# Side-chain changes in a minibinder for an SCP2 domain-containing protein

The target is an SCP2 domain-containing protein from Hyphomicrobiaceae.

Target sequence: MCSSGDPINVIEKLQNLVNDDAALVNRGRWMSADMLLQIGDTGHLVEIRKGRIENVSPANVYVTPYDFKIRGTEEAWQEFWKPLPKPRHHDIIALIREGKMQMEGNIEMAMANFLTLKLMLEKPRKVGGAS

Starting binder sequence: MSDAMRELFSLFAAFETAESEFDEEDWRRIQRELLRLFRDYQRFEEEARRGGLTGEETRRAERRLRRRFREVAAEIRRAARRRR

All structures and binding effects described here are computed predictions; none is measured.

## 1. F9I and L35P

Together, F9I and L35P are predicted to weaken binding greatly relative to the reference, the best design so far (here, the starting one). Binder Phe9 rests on target Ile93, Ile96 and Met111, and binder Leu35 on target Met111 and Ala112. The variant has no reliable bound structure. Isoleucine offers less surface than phenylalanine, and proline disrupts helices, so either mutation could be responsible.

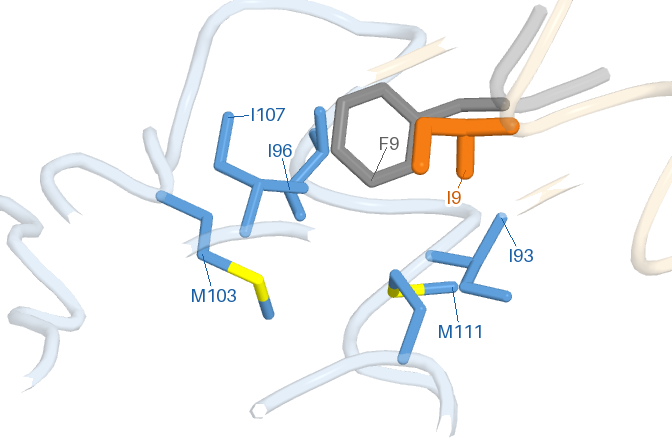
F9I laid onto the earlier pose near target Ile93, Ile96, Met103, Ile107 and Met111, with the old side chain gray, the new one orange and target residues blue. Throughout, dashed lines are the polar contacts of just the one model drawn; the discussion ignores those that don't recur across predictions.

## 2. Q42G

Versus the reference, the Q42G variant is predicted to be the stronger binder. Gln42, in the binder's second helix, hydrogen-bonds to the backbone of target Gly105 and touches Ile107; glycine keeps neither contact. Perhaps holding a polar side chain there costs more than its hydrogen bond repays. This variant becomes the reference.

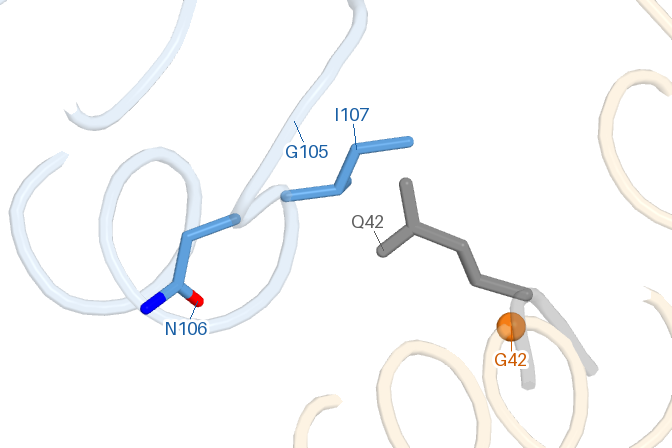
Q42G beside target Gly105, Asn106 and Ile107.

## 3. S2D

In this model, S2D leaves the binder far worse at binding the target. Neither serine nor aspartate at this position touches the target steadily. Binder Met1 loses target Ile96 while binder Leu35 gains target Glu108, but these shifts hardly explain so large a drop.

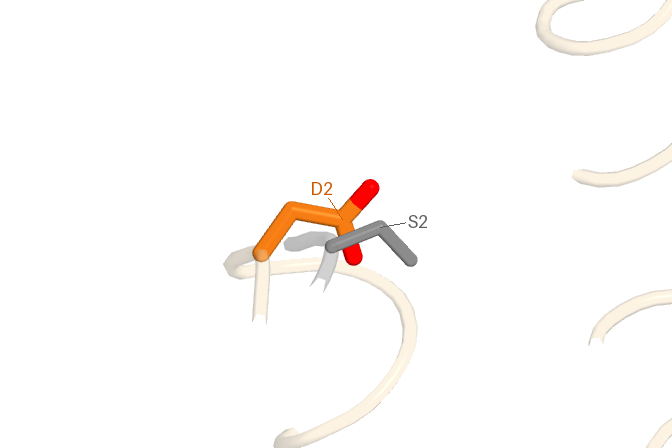
S2D, with no target residue close enough to draw.

## 4. M1L

The predicted effect of M1L is to weaken binding severely. Met1, at the binder's tip, lies against target Ile96 and Gln102, and with leucine the binder cannot be placed with confidence. Both side chains are hydrophobic, but branched leucine may lack the reach and flexibility this site needs.

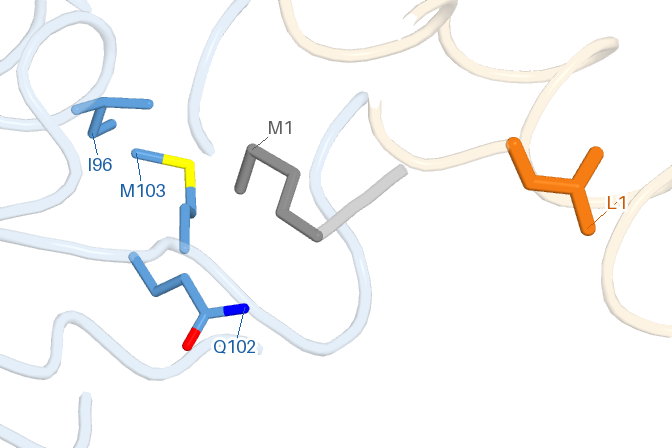
M1L laid onto the earlier pose near target Ile96, Gln102 and Met103.

## 5. M1L and S10G

Against the reference, the variant with M1L and S10G is expected to be a much weaker binder. Ser10, in the binder's first helix, only grazes target Arg97, and the variant's placement is again uncertain. M1L alone gives a similar result, so we learn only that S10G does not rescue it.

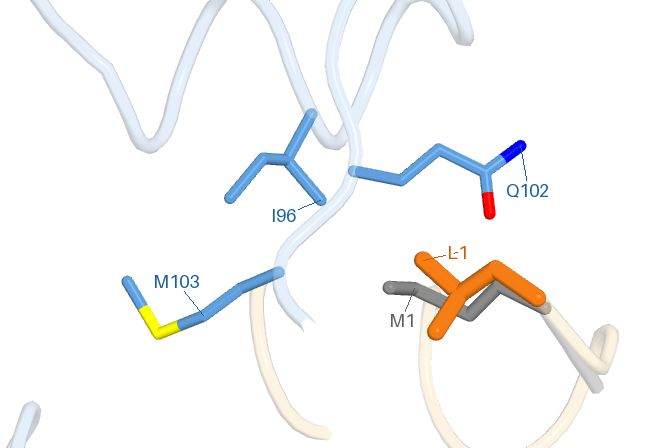
M1L near target Ile96, Gln102 and Met103.

## 6. M1L and A13G

Modelled together, M1L and A13G leave the binder far less able to bind. Binder Ala13 sets its methyl group against target Ile93, and glycine removes that group. No dependable complex emerges, but with Leu1 present we cannot judge A13G itself.

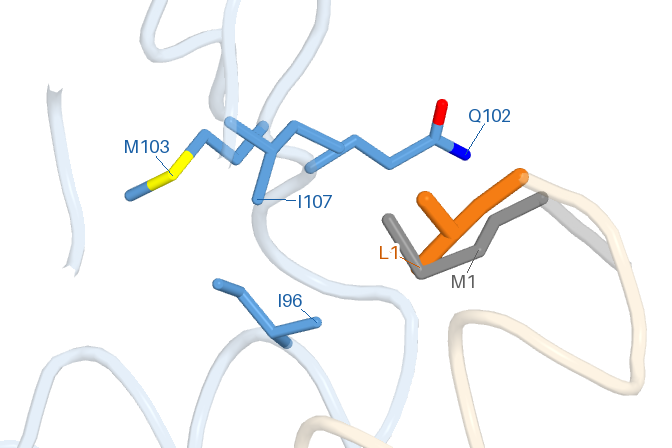
M1L near target Ile96, Gln102, Met103 and Ile107.

## 7. S10G

On its own, S10G is predicted to strengthen binding. Glycine, like serine, just brushes target Arg97, while binder Met1 gains a contact with target Met103. Removing the side chain may let the first helix settle closer. The benefit is evidently masked in variant 5, where M1L accompanies it. S10G joins Q42G in the reference.

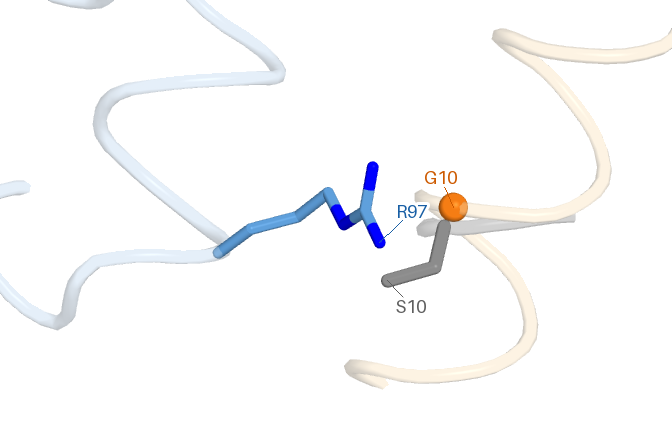
S10G beside target Arg97.

## 8. R39Q

Compared with the reference, the R39Q variant is a far weaker binder by prediction. Arg39, in the binder's second helix, lies against target Glu108, with which it forms a salt bridge in the starting design. Glutamine yields no convincing bound arrangement, plausibly because it is shorter and has no positive charge to complement the glutamate.

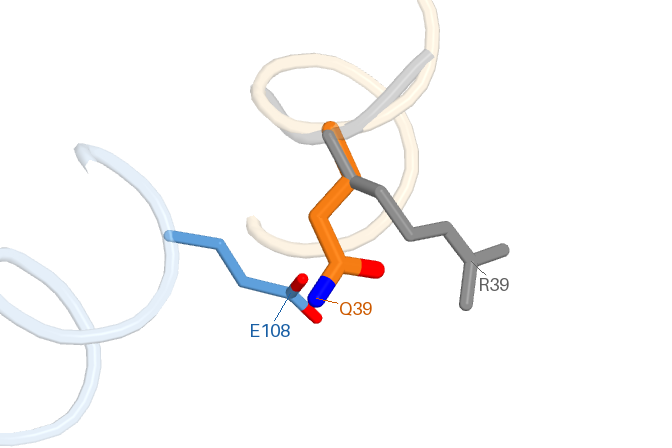
R39Q laid onto the earlier pose beside target Glu108.

## 9. R39Y

In the model, R39Y makes the binder much worse at binding. Tyrosine supplies bulk and a hydroxyl where arginine meets target Glu108, yet the binder's position becomes uncertain. Two different neutral replacements now fare alike, suggesting that arginine's charge or flexible reach matters.

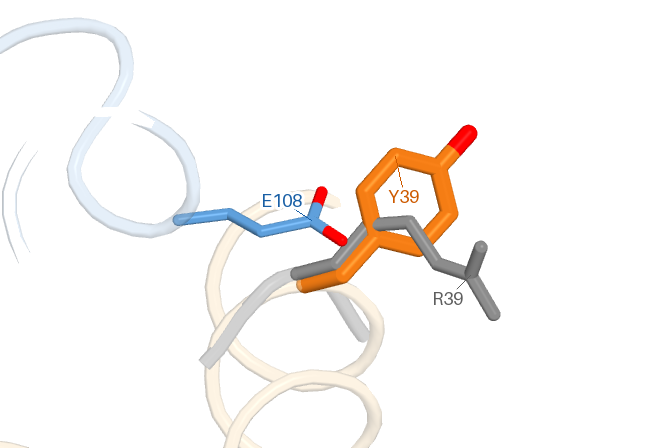
R39Y laid onto the earlier pose beside target Glu108.

## 10. L35Q

What L35Q does to computed binding is weaken it sharply. Binder Leu35 covers target Met111 and Ala112, and no trustworthy complex forms with glutamine. An amide is probably a poor partner for this nonpolar patch. Glutamine suits helices, so the harm from proline in variant 1 could involve lost packing as well as a distorted backbone.

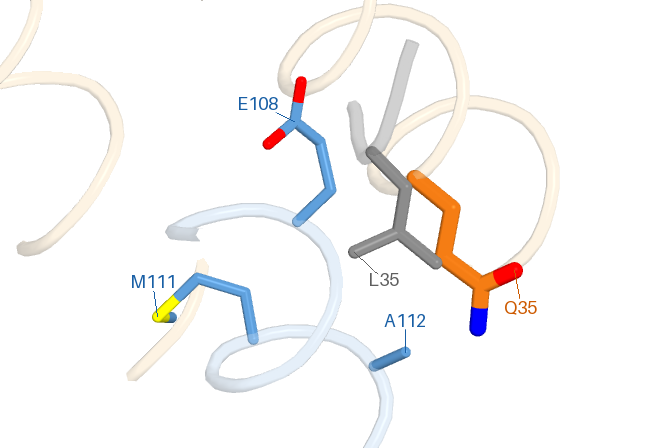
L35Q near target Glu108, Met111 and Ala112.

## 11. A13G and R78A

Versus the reference, the variant with A13G and R78A is predicted to bind more strongly. Binder position 13 now only skims target Ile93, and binder Phe9 loses that partner, while binder Glu16 gains target Phe114. Position 78, in the third helix, has no lasting target contact before or after. The first helix may shift, but neither mutation can be credited separately. Both enter the reference.

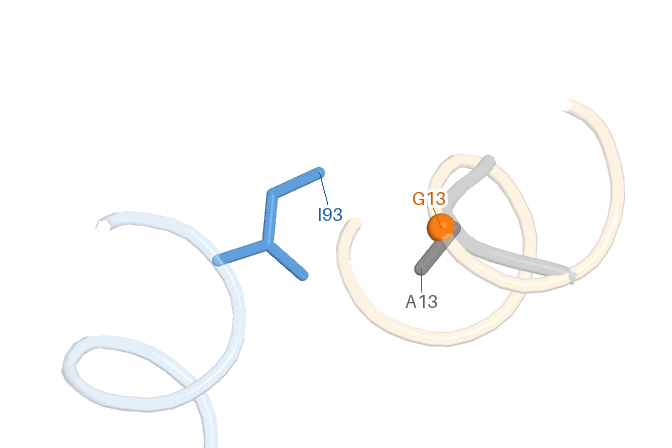
A13G beside target Ile93.

## 12. M5Q and E45Q

In this model, M5Q and E45Q leave the binder better at binding the target. Binder Met5 touches target Ile107, whereas Gln5 lies against Ile96, Gln102 and Met103 and hydrogen-bonds to the Met103 backbone. Binder Glu45 has no steady partner, whereas Gln45 also bonds to that backbone and touches target Glu104.

Glutamine's amide both donates and accepts hydrogen bonds, which suits the exposed backbone of a strand. Removing a negative charge near Glu104 may help too. Elsewhere, binder Arg6 gains target Gly99, and binder Phe9 and Phe12 gain target Ile93. Binder Met1 loses target Ile96 and Gln102, and binder Glu16 loses its packing against Phe114. The two mutations are carried forward as a pair, their separate contributions unknown.

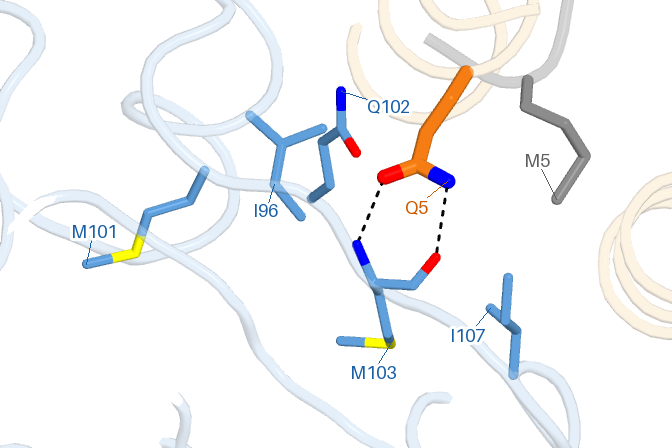
M5Q near target Ile96, Met101, Gln102, Met103 and Ile107.

## 13. L37I

L37I is predicted to weaken binding. Neither side chain at this second-helix position holds a target contact, and the return of binder Glu16 to target Phe114 does not explain the decline. Isoleucine branches close to the backbone and may fit the helix less comfortably.

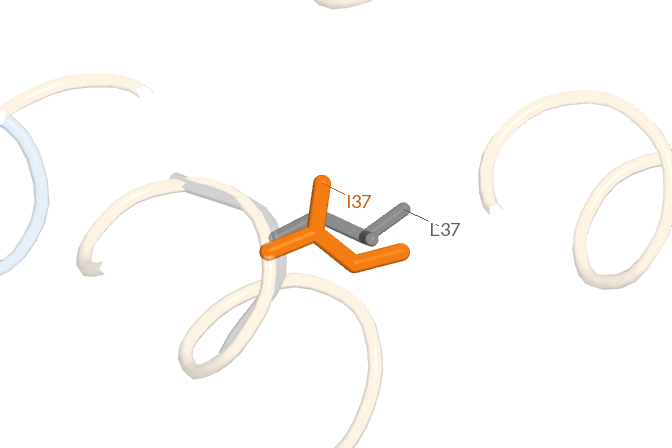
L37I, with no target residue close enough to draw.

## 14. A14Y

Beside the reference, the A14Y variant is expected to be about as good a binder. Neither alanine nor tyrosine at this first-helix position engages the target, so the added ring apparently finds nothing to cover. The reference stays.

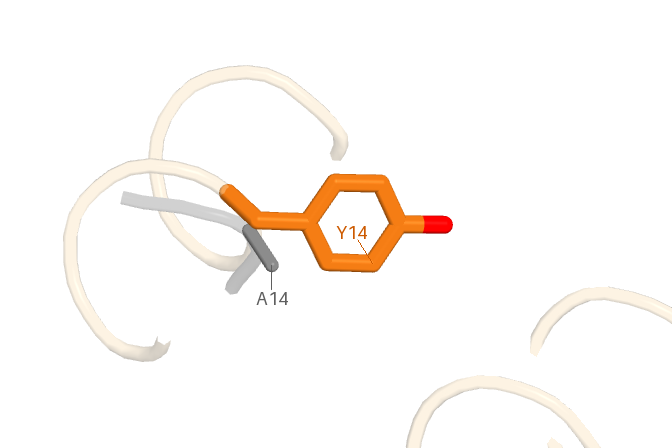
A14Y, with no target residue near enough to show.

## 15. R60A

In the model, R60A leaves the binder about as good at binding as before. Position 60, in the third helix, makes no sustained target contact with either residue. Unlike Arg39, this arginine appears dispensable, though the mutation is not kept.

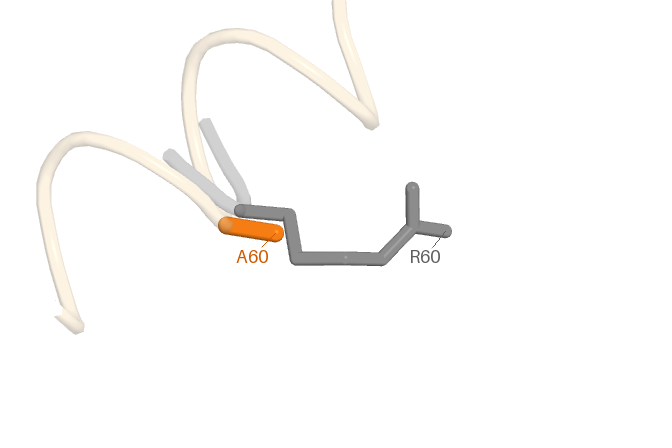
R60A, with no target residue in drawing range.

## 16. W27I

The computed effect of W27I is to leave binding essentially as it is. Neither tryptophan nor isoleucine at this second-helix position meets the target steadily, which may be why losing so large a ring matters little. The reference keeps Trp27.

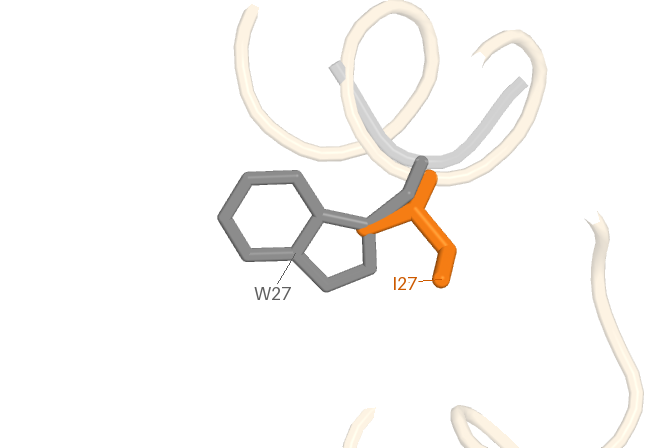
W27I, with no target residue close enough to draw.

## 17. A14Y and Q31R

Versus the reference, the variant with A14Y and Q31R is predicted to be the weaker binder. Binder Tyr14 again has no partner. Binder Arg31, unlike Gln31, hydrogen-bonds to the backbone of target Ala112. However, binder Gln5 loses target Ile96 and Met103, including its backbone bond, as binder Met1 returns to Ile96 and Gln102. Since A14Y alone is about neutral, Q31R is the likelier cause, perhaps gaining one bond at the expense of a better fit elsewhere.

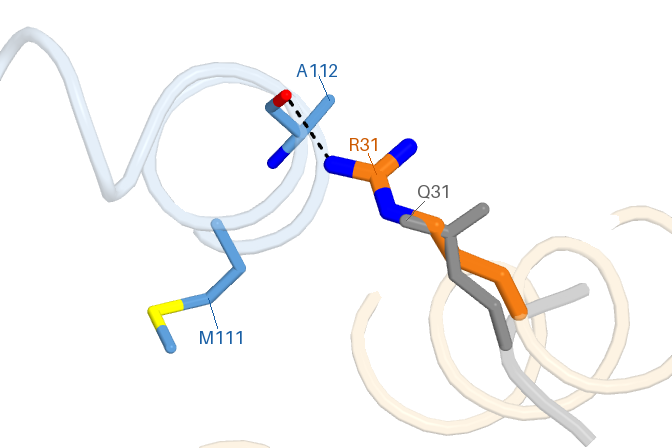
Q31R near target Met111 and Ala112.

## 18. L37I and R68E

In this model, L37I and R68E leave the binder worse at binding. Neither position 37 nor third-helix position 68 contacts the target steadily, before or after. A new salt bridge between binder Arg49 and target Glu104 does not rescue the variant. L37I alone is already unfavorable, so the effect of the charge reversal remains unclear.

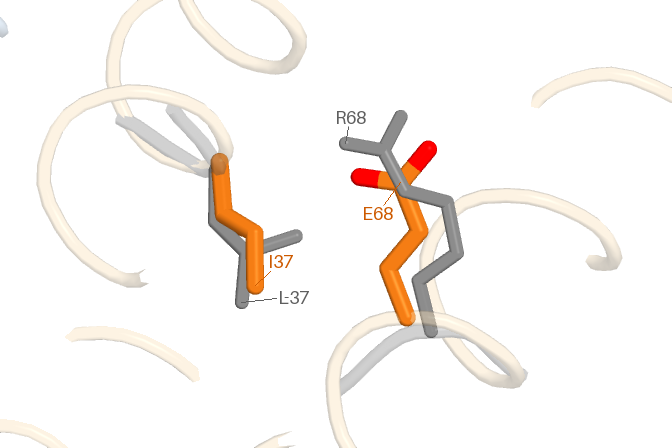
L37I and R68E, with no target residue near enough to show.

## 19. F12M and E16A

Together, F12M and E16A are predicted to weaken binding drastically. Binder Phe12 spans target Ile93, Met111 and Phe114, while binder Glu16 only lightly meets Ile93 and Phe114. The variant has no well-defined bound position. Losing the broad aromatic ring seems the likelier cause, but neither mutation is tested alone.

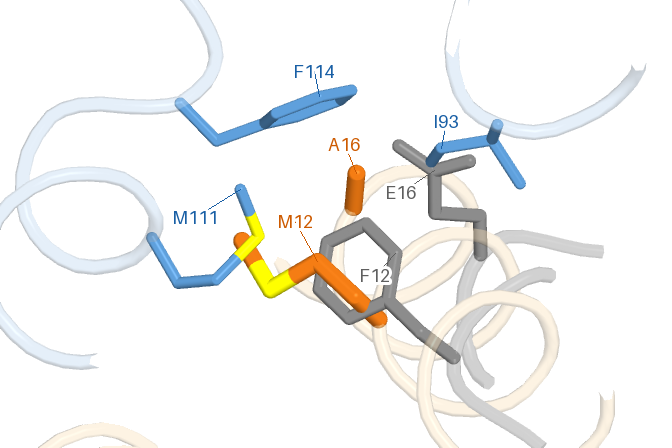
F12M and E16A near target Ile93, Met111 and Phe114.

## What this target wants from a binder

The best design overall is variant 12, carrying M5Q, S10G, A13G, Q42G, E45Q and R78A. It is predicted to bind far better than the starting design, with a confidently modelled interface.

Final binder sequence: MSDAQRELFGLFGAFETAESEFDEEDWRRIQRELLRLFRDYGRFQEEARRGGLTGEETRRAERRLRRRFREVAAEIRAAARRRR

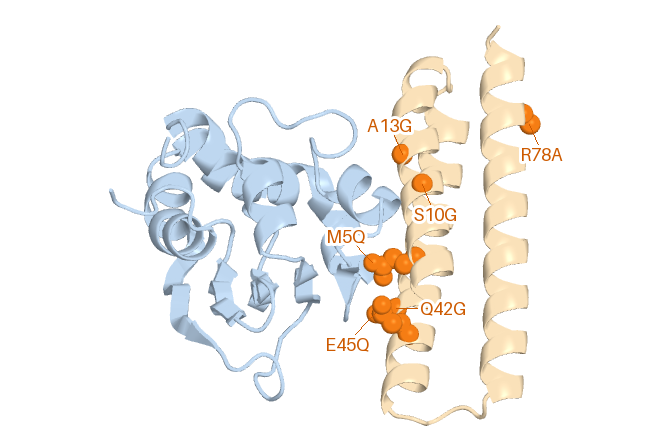
The final complex, with the target pale blue, the binder pale orange and side chains that differ from the start shown as orange spheres.

The predictions favor a hydrophobic center. Binder Phe9, Phe12, Leu35, Phe38 and Tyr41 together cover target Ile93, Ile96, Met103, Ile107, Met111, Ala112 and Phe114. The case for a nonpolar side chain is most direct at position 35. The rings at 9 and 12 are replaced only alongside other mutations, and those at 38 and 41 are untested.

Around that center, the predictions favor Arg39 facing target Glu108, and the pair Gln5 and Gln45 bonding to the backbone of target Met103. Binder Arg6 adds a hydrogen bond to the backbone of target Arg97. Glycine is preferred to the original residue at binder positions 10 and 42, and is at least tolerated at 13.

The predictions argue against neutral replacements for Arg39, glutamine at 35 and isoleucine at 37, and probably against arginine at 31. They also disfavor Leu1 and Asp2, although both are tested only before Gln5 arrives. The changes tried alone at 14, 27 and 60 offer no expected gain, and a new hydrogen bond or salt bridge is worth keeping only when the interface as a whole benefits.